The target is a protein-tyrosine-phosphatase from Bacteroidota: MIKVLFVCSKNKWRSRTAETIFKNTAGLHVRSAGTERSAQIRLTQKLIEWAEVIFVMENKHKTRIQKTFRAALENQELVVLDIPDLYPYMDEALIKLLEDSVAYYFEEE

The starting binder is an antibody Fv, with each chain numbered sequentially: VH: EVQLVQSGAEVKKPGESLKISCRGSGYGFNRNRIGWVRQMPGKGLEWMGIIFMYANDTRYSPSFQGQVTISADKSINTAYLQWSSLKASDTAMYYCARVEIRGSLRSNALEYWGQGTLVTVSS VL: DIQMTQSPSSLSASVGDRVTITCRASQSIGNYLNWYQQKPGKTPKLLIYAASNLQSGVPSRFSGSGSGTDFTLTISSLQPEDFATYYCQQTKRISYTSFGQGTKVEIK

Backbone model:
């Protein structure tokens, strides 16, 4: 099981959509969090340490994690998906972007 | 037939810049992690840092932070090691190696190594 | 930060001898310990990964043991091609991985 963490700002739409669509994917153990204080699930050092790969929606999320959780970032890859804050929860276009990006990252060949 | 092919040996003077390369083949670019290892003449192996190739995310050993730049070009599956101003003490063999991230074992071992790039810095 | 201490720094041995090299970590690293062989003028070669797993193509006379802080590489019957320098490496923290200083194995 590969431990995957999805991160956006508030953990309402983008990262929650990602958790929902990938939670039953074989070989993946998925969680989500937000970088903002107001997030539904707030990103913590424990969540970062749990993850093996961290997908963030925008570069600003990567920068925030690198500044705030530097000591916890030892073995994790931070992958920026470049998915803008334009989509509501479970939006069809958002789902396709997430599925395509995550599938591409896990391509072995 | 995983291969890491490094650029050729370099002879340089102090103060010159240098960029050496490590090109991978026989495996996919994604999820690759390339480490750099220094070996000074007659000395042991020293970890310099790692790049996560897909994310272009670089992590440096404390001893090498600010001393070198590790980078990548995803389009040609190539990692780089770069100095802005070489010192005589940079004379060494430099290896790149692919970090193993297979499944449940999580060894992080350096399974595949480049052939090495000898850098000689002298007046 | 995790320091790796190998012993001995060097040893002389004869073909057929049993050779033991130890590696100690300054804190527990679980089984995140790898062993490498380097012959003069050659690229390092992975021998053992995750403390005790023999890499493909490595002769069975090589074995690794230990966990936590104390690890051992054993060569059950030294062969002429085994005269080399051996390195341990901790990989619990890949960003801050570290090698032992090496153990040179020479012909007596």
């Amino acid at each position: 099981m590969i431990k995957v963490l999805f991160v956006c700002s508030k953990n309402k739409w983008r990262s929650r959509t990602a958790e929902t669509i990938f939670k039953n994917t074989a070989g993946l153990h998925v969680r989500s969090a937000g970088t903002e204080r107001s997030a539904q699930i707030r990103l913590t050092q424990k969540l970062i340490e749990w993850a093996e790969v961290i997908f963030v929606m925008e570069n600003k999320h990567k920068t925030r994690i690198q500044k705030t959780f530097r000591a916890a970032l030892e073995n994790q890859e931070l992958v920026v998906l470049d998915i803008p804050d334009l989509y509501p929860y479970m939006d069809e276009a958002l789902i396709k972007l997430l599925e395509d990006s995550v599938a591409y990252y896990f391509e072995e060949e | 037939e995983v291969q890491l092919v490094q650029s050729g040996a370099e002879v340089k003077k102090p103060g010159e810049s240098l960029k050496i390369s490590c090109r991978g083949s026989g495996y996919g670019f994604n999820r690759n992690r390339i480490g750099w290892v220094r070996q000074m003449p007659g000395k042991g192996l020293e970890w310099m840092g790692i790049i996560f190739m897909y994310a272009n995310d670089t992590r440096y050993s404390p001893s090498f932070q600010g001393q070198v730049t590790i980078s990548a070009d995803k389009s040609i599956n190539t990692a780089y090691l770069q100095w802005s101003s070489l010192k005589a003490s940079d004379t060494a063999m430099y290896y790149c190696a692919r970090v193993e991230i297979r499944g449940s074992l999580r060894s992080n071992a350096l399974e595949y190594w480049g052939q090495g790039t000898l850098v000689t810095v002298s007046s | 930060d995790i320091q790796m201490t190998q012993s001995p720094s060097s040893l002389s041995a004869s073909v057929g001898d049993r050779v033991t090299i130890t590696c100690r970590a300054s804190q527990s690293i679980g089984n995140y310990l790898n062993w490498y062989q380097q012959k003069p003028g050659k690229t390092p070669k992975l021998l053992i990964y995750a403390a005790s797993n023999l890499q493909s193509g490595v002769p069975s006379r090589f074995s690794g043991s230990g966990s936590g802080t104390d690890f051992t590489l054993t060569i059950s019957s030294l062969q002429p091609e085994d005269f080399a320098t051996y390195y341990c490496q901790q990989t619990k923290r890949i960003s801050y991985t570290s090698f032992g200083q090496g153990t040179k194995v020479e012909i007596k």

The site includes a target loop, Leu73 to Gln76, the following strand, Glu77 to Val79, nearby Glu52, and a helical patch, Tyr104 to Phe106, with an acidic tail. The light-chain CDR-L3 meets the loop, while the heavy-chain CDRs cover the strand and helix. All structures and verdicts on binding here are computed, and none has been tested by experiment. Each variant is compared with the parent, the best design so far.

What happens with heavy-chain p.Ala55Ser / light-chain p.Arg93Lys? Ala55, in CDR-H2, lies against target Glu77 and hydrogen-bonds to it through its backbone, while Arg93, in CDR-L3, forms a salt bridge with target Glu74. The pair is predicted to be advantageous and becomes the parent. Ser55 adds a side-chain hydrogen bond to Glu77, and Lys93 still touches Glu74 but without the bridge. The small hydroxyl plausibly helps, though neither mutation is tested alone.

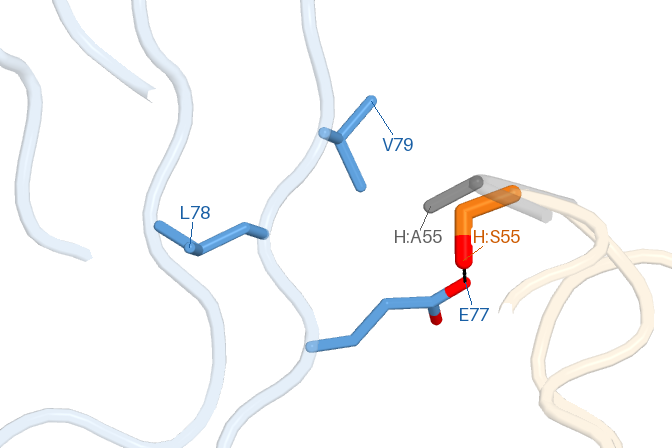
Heavy-chain p.Ala55Ser beside target Glu77, Leu78 and Val79, with the old side chain gray, the new one orange and target residues blue. Each close-up shows one of several predicted models, with close polar atoms joined by dashes; only those that persist from model to model count as bonds in the text.

How does heavy-chain p.Asp57Glu/p.Ile101Leu/p.Gly103Ile fare? Asp57 in CDR-H2 and Gly103 in CDR-H3 have no lasting target contact, and Ile101 only grazes target Glu52. The variant is predicted to be severely damaging, so the parent stays. No reliable binding pose emerges, which these sparse contacts do not explain.

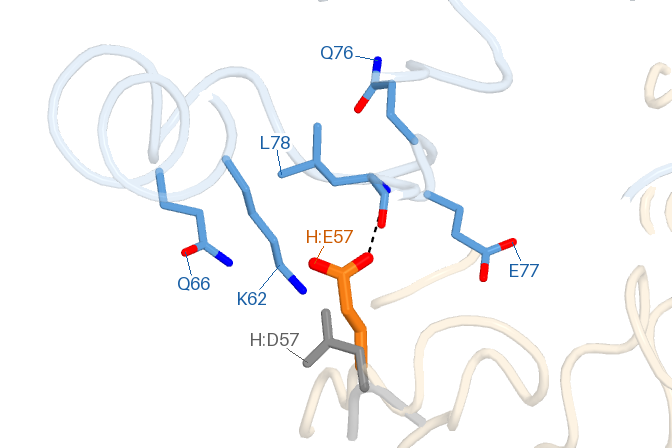
Heavy-chain p.Asp57Glu near target Lys62, Gln66 and Gln76 to Leu78.

What about heavy-chain p.Ile101Leu/p.Gly103Ile, the same two peripheral CDR-H3 mutations with Asp57 retained? This is predicted to be damaging, though less so, and is dropped. Ile103 reaches target Ile2, but Leu101 holds no contact and heavy-chain Arg106 stops packing against target Glu52. Replacing a flexible glycine may reshape the loop. The comparison also suggests that Glu57 deepened the previous loss.

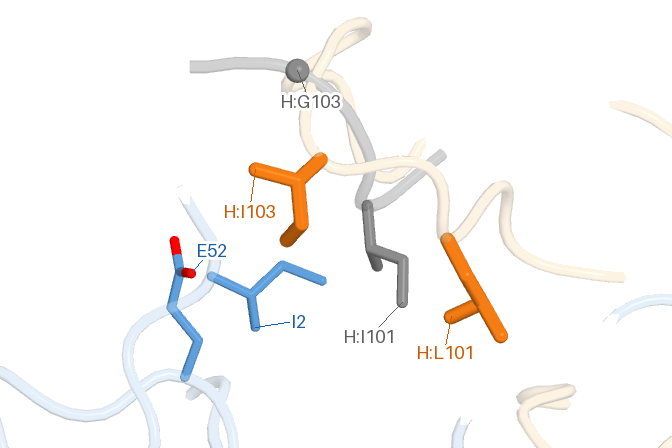
Heavy-chain p.Ile101Leu/p.Gly103Ile with target Ile2 and Glu52.

Where does heavy-chain p.Arg33Ser/p.Phe52Thr/p.Ser55Val lead? Arg33, in CDR-H1, hydrogen-bonds to the backbone of target Asn75, while Phe52 and Ser55 in CDR-H2 lie against Glu77. The trio is predicted to be very damaging and is discarded. It has no dependable pose, perhaps because arginine's reach, the aromatic surface and the position 55 hydroxyl vanish together.

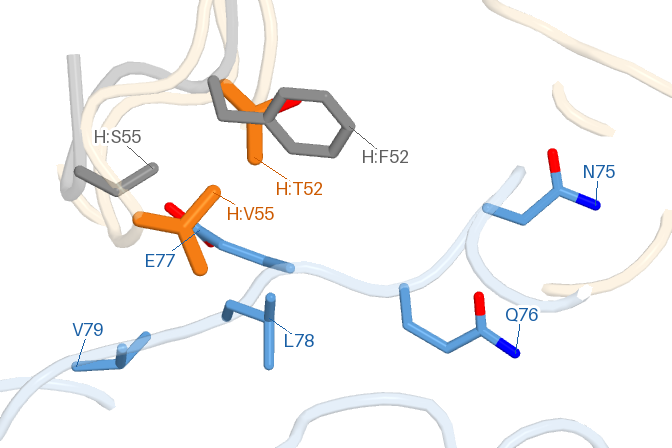
Heavy-chain p.Phe52Thr/p.Ser55Val, laid onto the parent's pose, beside target Asn75 to Val79.

What follows from heavy-chain p.Arg106Asn/p.Asn108Arg / light-chain p.Tyr96Ser? In CDR-H3, Arg106 forms a salt bridge with target Glu52 and Asn108 brushes target Asn75. Tyr96, in CDR-L3, has no steady contact in this parent. The combination is predicted to be strongly advantageous and is the new parent.

Asn106 hydrogen-bonds to Glu52, Arg108 rests against Asn75, and Ser96 bonds to target Glu74 through both backbone and side chain. Neighboring light-chain Ser95 gains backbone hydrogen bonds to Glu74, although heavy-chain Arg31 loses its salt bridge to target Glu108. A small residue at 96 may let CDR-L3 settle closer, but the gain belongs to the three mutations jointly.

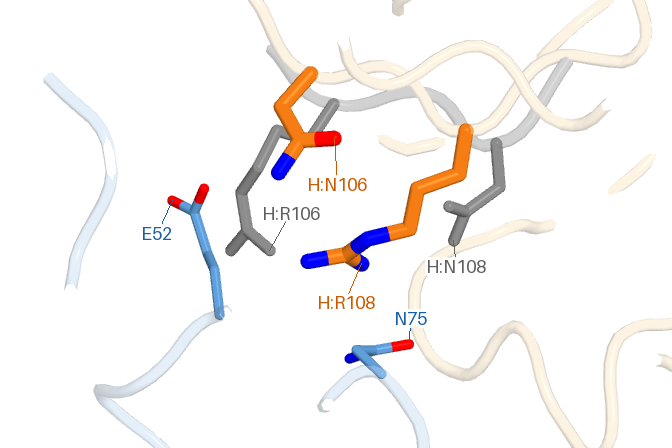
Heavy-chain p.Arg106Asn/p.Asn108Arg with target Glu52 and Asn75.

What does heavy-chain p.Gly28Phe/p.Asp57Tyr do? Gly28, in CDR-H1, just reaches target Glu109, and Asp57 skims target Gln66 and Leu78. These mutations are predicted to be highly damaging and are left behind. The complex has no convincing pose. The rings may crowd the rim or distort the loops, though such light contacts cannot settle the cause.

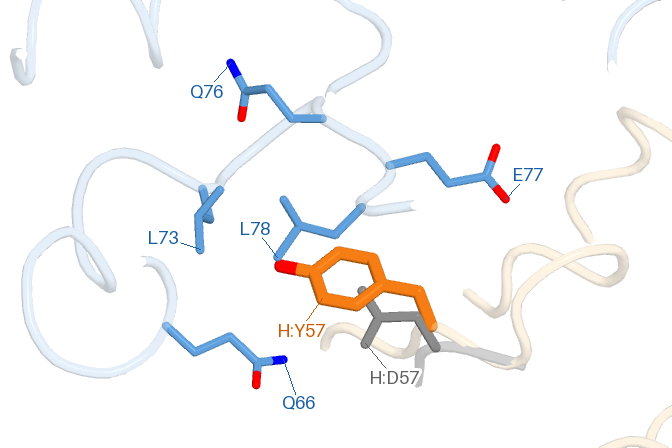
Heavy-chain p.Asp57Tyr near target Gln66, Leu73 and Gln76 to Leu78.

How about heavy-chain p.Ser55Tyr / light-chain p.Ile94Arg? Ser55 hydrogen-bonds to target Glu77, and Ile94, in CDR-L3, lies against target Asn75 and bonds to it through its backbone. The parent stands, because this pair is predicted to be severely damaging. No trustworthy pose is found. Both backbones sit close to the target, probably leaving little room for such long side chains.

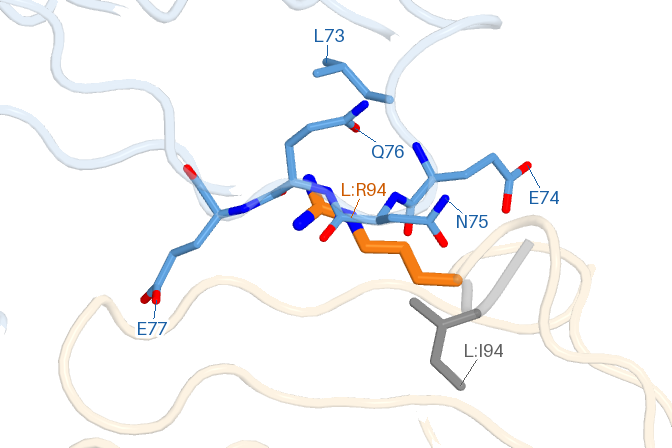
Light-chain p.Ile94Arg, laid onto the parent's pose, beside target Leu73 to Glu77.

What comes of light-chain p.Ser95Asn/p.Ser96Tyr? Both serines hydrogen-bond to target Glu74. The change is predicted to be strongly damaging and is not kept. Asn95 still touches Glu74 but bonds to the backbone of target Leu73 instead, and Tyr96 holds no contact. Light-chain Lys93 gains a salt bridge to Glu74, apparently a poor substitute for the serines' close network.

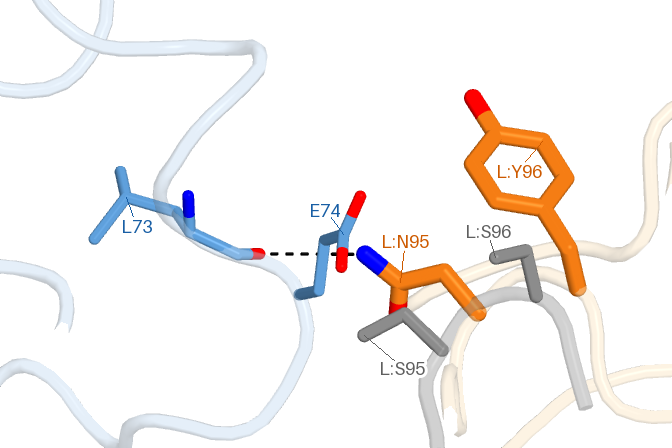
Light-chain p.Ser95Asn/p.Ser96Tyr with target Leu73 and Glu74.

What is the effect of heavy-chain p.Asp57Glu/p.Asn106Ile/p.Arg108Leu? Asp57 sits lightly by target Gln66 and Leu78, Asn106 bonds to Glu52, and Arg108 rests on Asn75. Predicted to be very damaging, the variant is set aside. Glu57 gains a salt bridge to target Lys62 and a bond to the Leu78 backbone. However, Ile106 lets go of Glu52, Leu108 hardly reaches Asn75, and light-chain Ser95 loses part of its hold on Glu74. Hydrocarbon side chains seem ill suited to this polar patch.

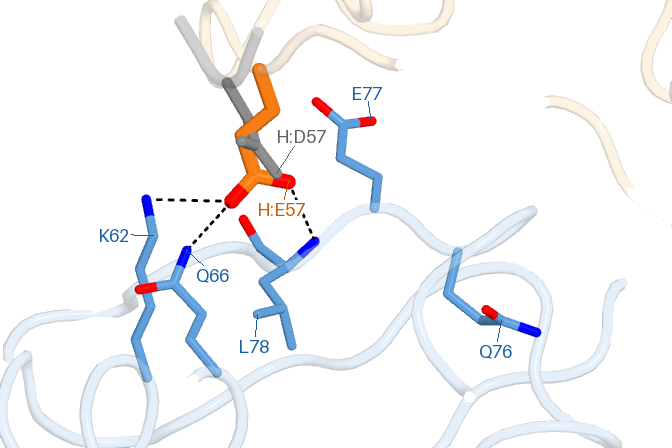
Heavy-chain p.Asp57Glu among target Lys62, Gln66 and Gln76 to Leu78.

How does heavy-chain p.Tyr27Trp/p.Met53Phe / light-chain p.Ser95Asn compare? Tyr27 in CDR-H1 grazes target Glu109, Met53 in CDR-H2 grazes Glu77, and Ser95 is closely bonded to Glu74. This set is predicted to be highly damaging, leaving the parent in place. Trp27 remains marginal and Phe53 makes no lasting contact. Asn95 bonds to the backbones of target Leu73 and Glu74, but its own backbone bonds disappear, as does light-chain Ser96's side-chain bond. Both Asn95 variants thus point toward serine here, without isolating it.

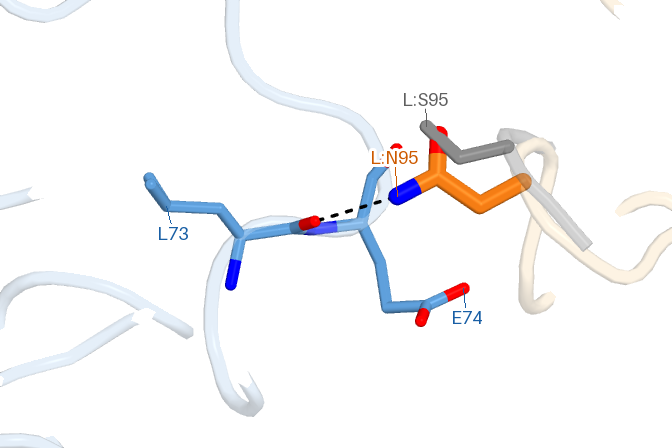
Light-chain p.Ser95Asn beside target Leu73 and Glu74.

What results from heavy-chain p.Arg33Gln/p.Phe52Lys / light-chain p.Ser96His? Arg33 bonds to the backbones of target Glu52 and Asn75, Phe52 covers Gln76 and Glu77, and Ser96 bonds to Glu74. The variant is predicted to be severely damaging and goes no further. Gln33 bonds to Glu77, Lys52 bonds to the target loop's backbone, and His96 scarcely meets Glu74. The pose shifts, and heavy-chain Asn30 and Tyr54 lose contacts with target Tyr104. The new polar bonds may come at the cost of the overall fit.

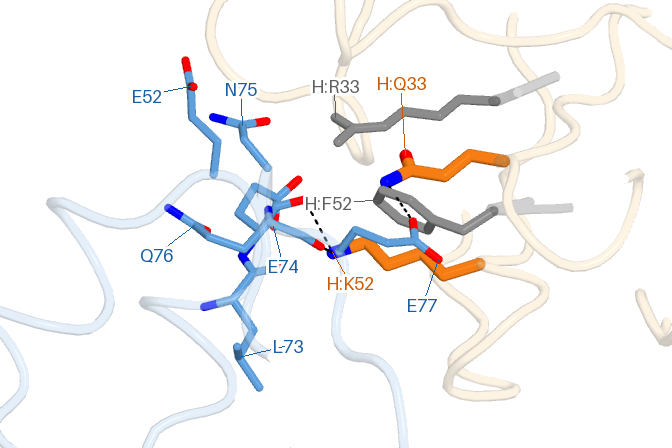
Heavy-chain p.Arg33Gln/p.Phe52Lys with target Glu52 and Leu73 to Glu77.

And heavy-chain p.Phe52Ile/p.Arg108Asn? Phe52 lies over target Gln76 and Glu77, and Arg108 against Asn75. The two are predicted to be strongly damaging and are not adopted. No credible pose remains. Earlier parents docked with Asn108, so suspicion falls on losing the flat ring at 52, although their backgrounds differed.

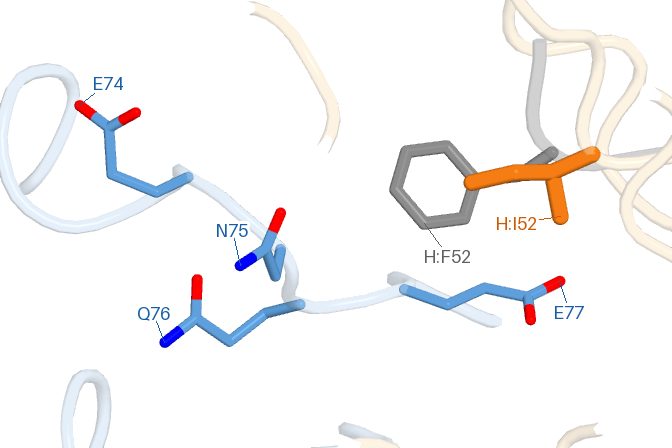
Heavy-chain p.Phe52Ile beside target Glu74 to Glu77.

What happens with heavy-chain p.Arg33Lys/p.Ser55Glu / light-chain p.Ile94Val? Arg33 bonds to the backbones of target Glu52 and Asn75, Ser55 holds Glu77, and Ile94 holds Asn75. The result is predicted to be damaging, and the parent is retained. Val94 preserves isoleucine's contacts. Lys33 switches to a salt bridge with Glu77, while Glu55 leaves Glu77 for target Lys62, Val79 and the Val80 backbone. The added charge pairs seemingly fail to repay the lost hydrogen bonds.

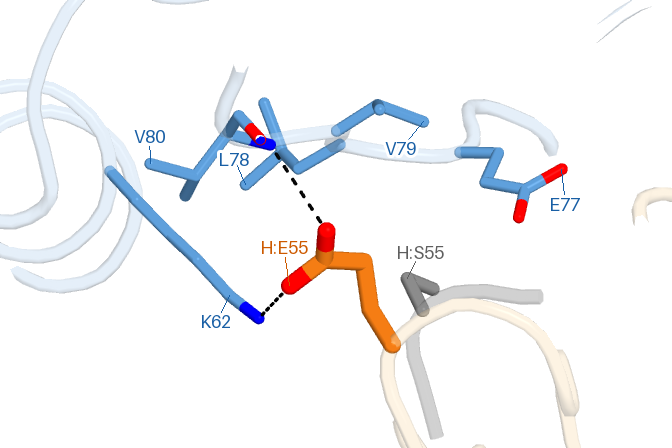
Heavy-chain p.Ser55Glu with target Lys62 and Glu77 to Val80.

Where does heavy-chain p.Asn30Ile / light-chain p.Ser96Lys take the design? Asn30, in CDR-H1, bonds to the backbone of target Tyr104 and touches Tyr105, while Ser96 bonds to Glu74. This pair is predicted to be very damaging and is dropped. Ile30, lacking a polar side chain, only brushes target Tyr104 and Glu107. Lys96 forms a salt bridge with Glu74, but light-chain Ser95 loses its backbone bonds there. Both ends of the interface appear to loosen.

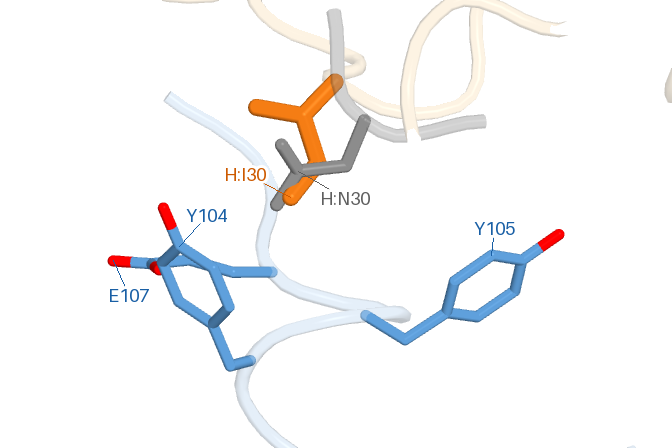
Heavy-chain p.Asn30Ile near target Tyr104, Tyr105 and Glu107.

How does heavy-chain p.Tyr27Asp/p.Phe29Leu/p.Tyr54Trp fare? Tyr27 and Phe29 in CDR-H1 skim target Glu109, while Tyr54 in CDR-H2 nestles against Val79, Tyr104 and Tyr105. The variant is predicted to be highly damaging, so the parent holds. Trp54 keeps those partners, but Leu29 loses contact, and Asp27 brings negative charge near Glu109, where repulsion is likely. Light-chain Ser95 also loses its backbone bonds to target Glu74, a distant effect the local contacts do not explain.

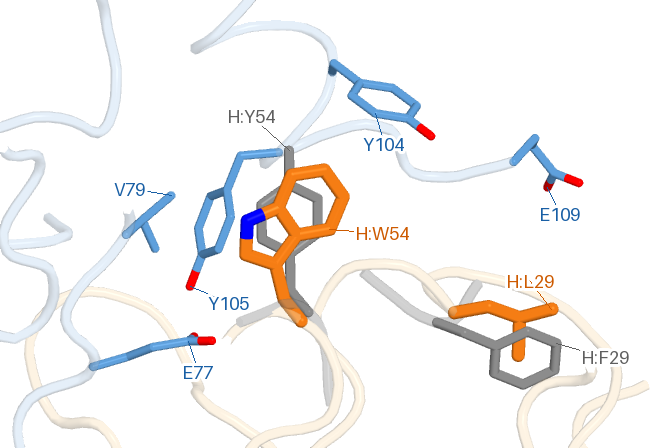
Heavy-chain p.Phe29Leu/p.Tyr54Trp with target Glu77, Val79, Tyr104, Tyr105 and Glu109.

The best design overall carries heavy-chain p.Ala55Ser/p.Arg106Asn/p.Asn108Arg / light-chain p.Arg93Lys/p.Tyr96Ser. Its interface is modelled with confidence and is predicted to be far better than the starting one.

Its sequence is: VH: EVQLVQSGAEVKKPGESLKISCRGSGYGFNRNRIGWVRQMPGKGLEWMGIIFMYSNDTRYSPSFQGQVTISADKSINTAYLQWSSLKASDTAMYYCARVEIRGSLNSRALEYWGQGTLVTVSS VL: DIQMTQSPSSLSASVGDRVTITCRASQSIGNYLNWYQQKPGKTPKLLIYAASNLQSGVPSRFSGSGSGTDFTLTISSLQPEDFATYYCQQTKKISSTSFGQGTKVEIK

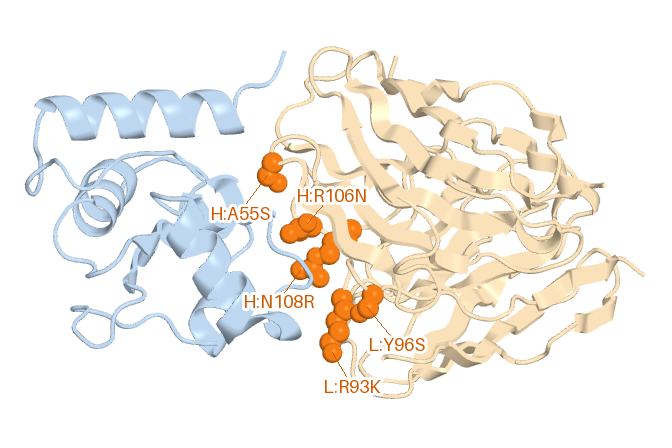
The whole final complex, with the target pale blue, the binder pale orange and side chains that differ from the start as orange spheres.

So what does this target want? The predictions favor close hydrogen bonding along its loop and strand. That means small hydroxyl side chains at light-chain 95 and 96 for target Glu74, and at heavy-chain 55 for Glu77. Target Asn75 is met by the backbones of light-chain Lys92 and Ile94 and by the long heavy-chain Arg33 and Arg108. Neutral, polar heavy-chain Asn106 and Asn30 suit target Glu52 and the Tyr104 backbone. Aromatic heavy-chain Phe52 covers target Gln76 and Glu77, and Tyr54 covers Val79, Tyr104 and Tyr105. Heavy-chain Arg31, on the helix, and Arg59, on the loop backbone, also take part but are never varied.

Since the mutations come in groups, these preferences are inferences. The predictions argue against enlarging the three serines, removing the ring at heavy-chain 52, making the polar contacts hydrophobic, or placing acid beside the target's acidic tail. Above all, they discourage trading a close hydrogen-bond network for a salt bridge, even on so acidic a site.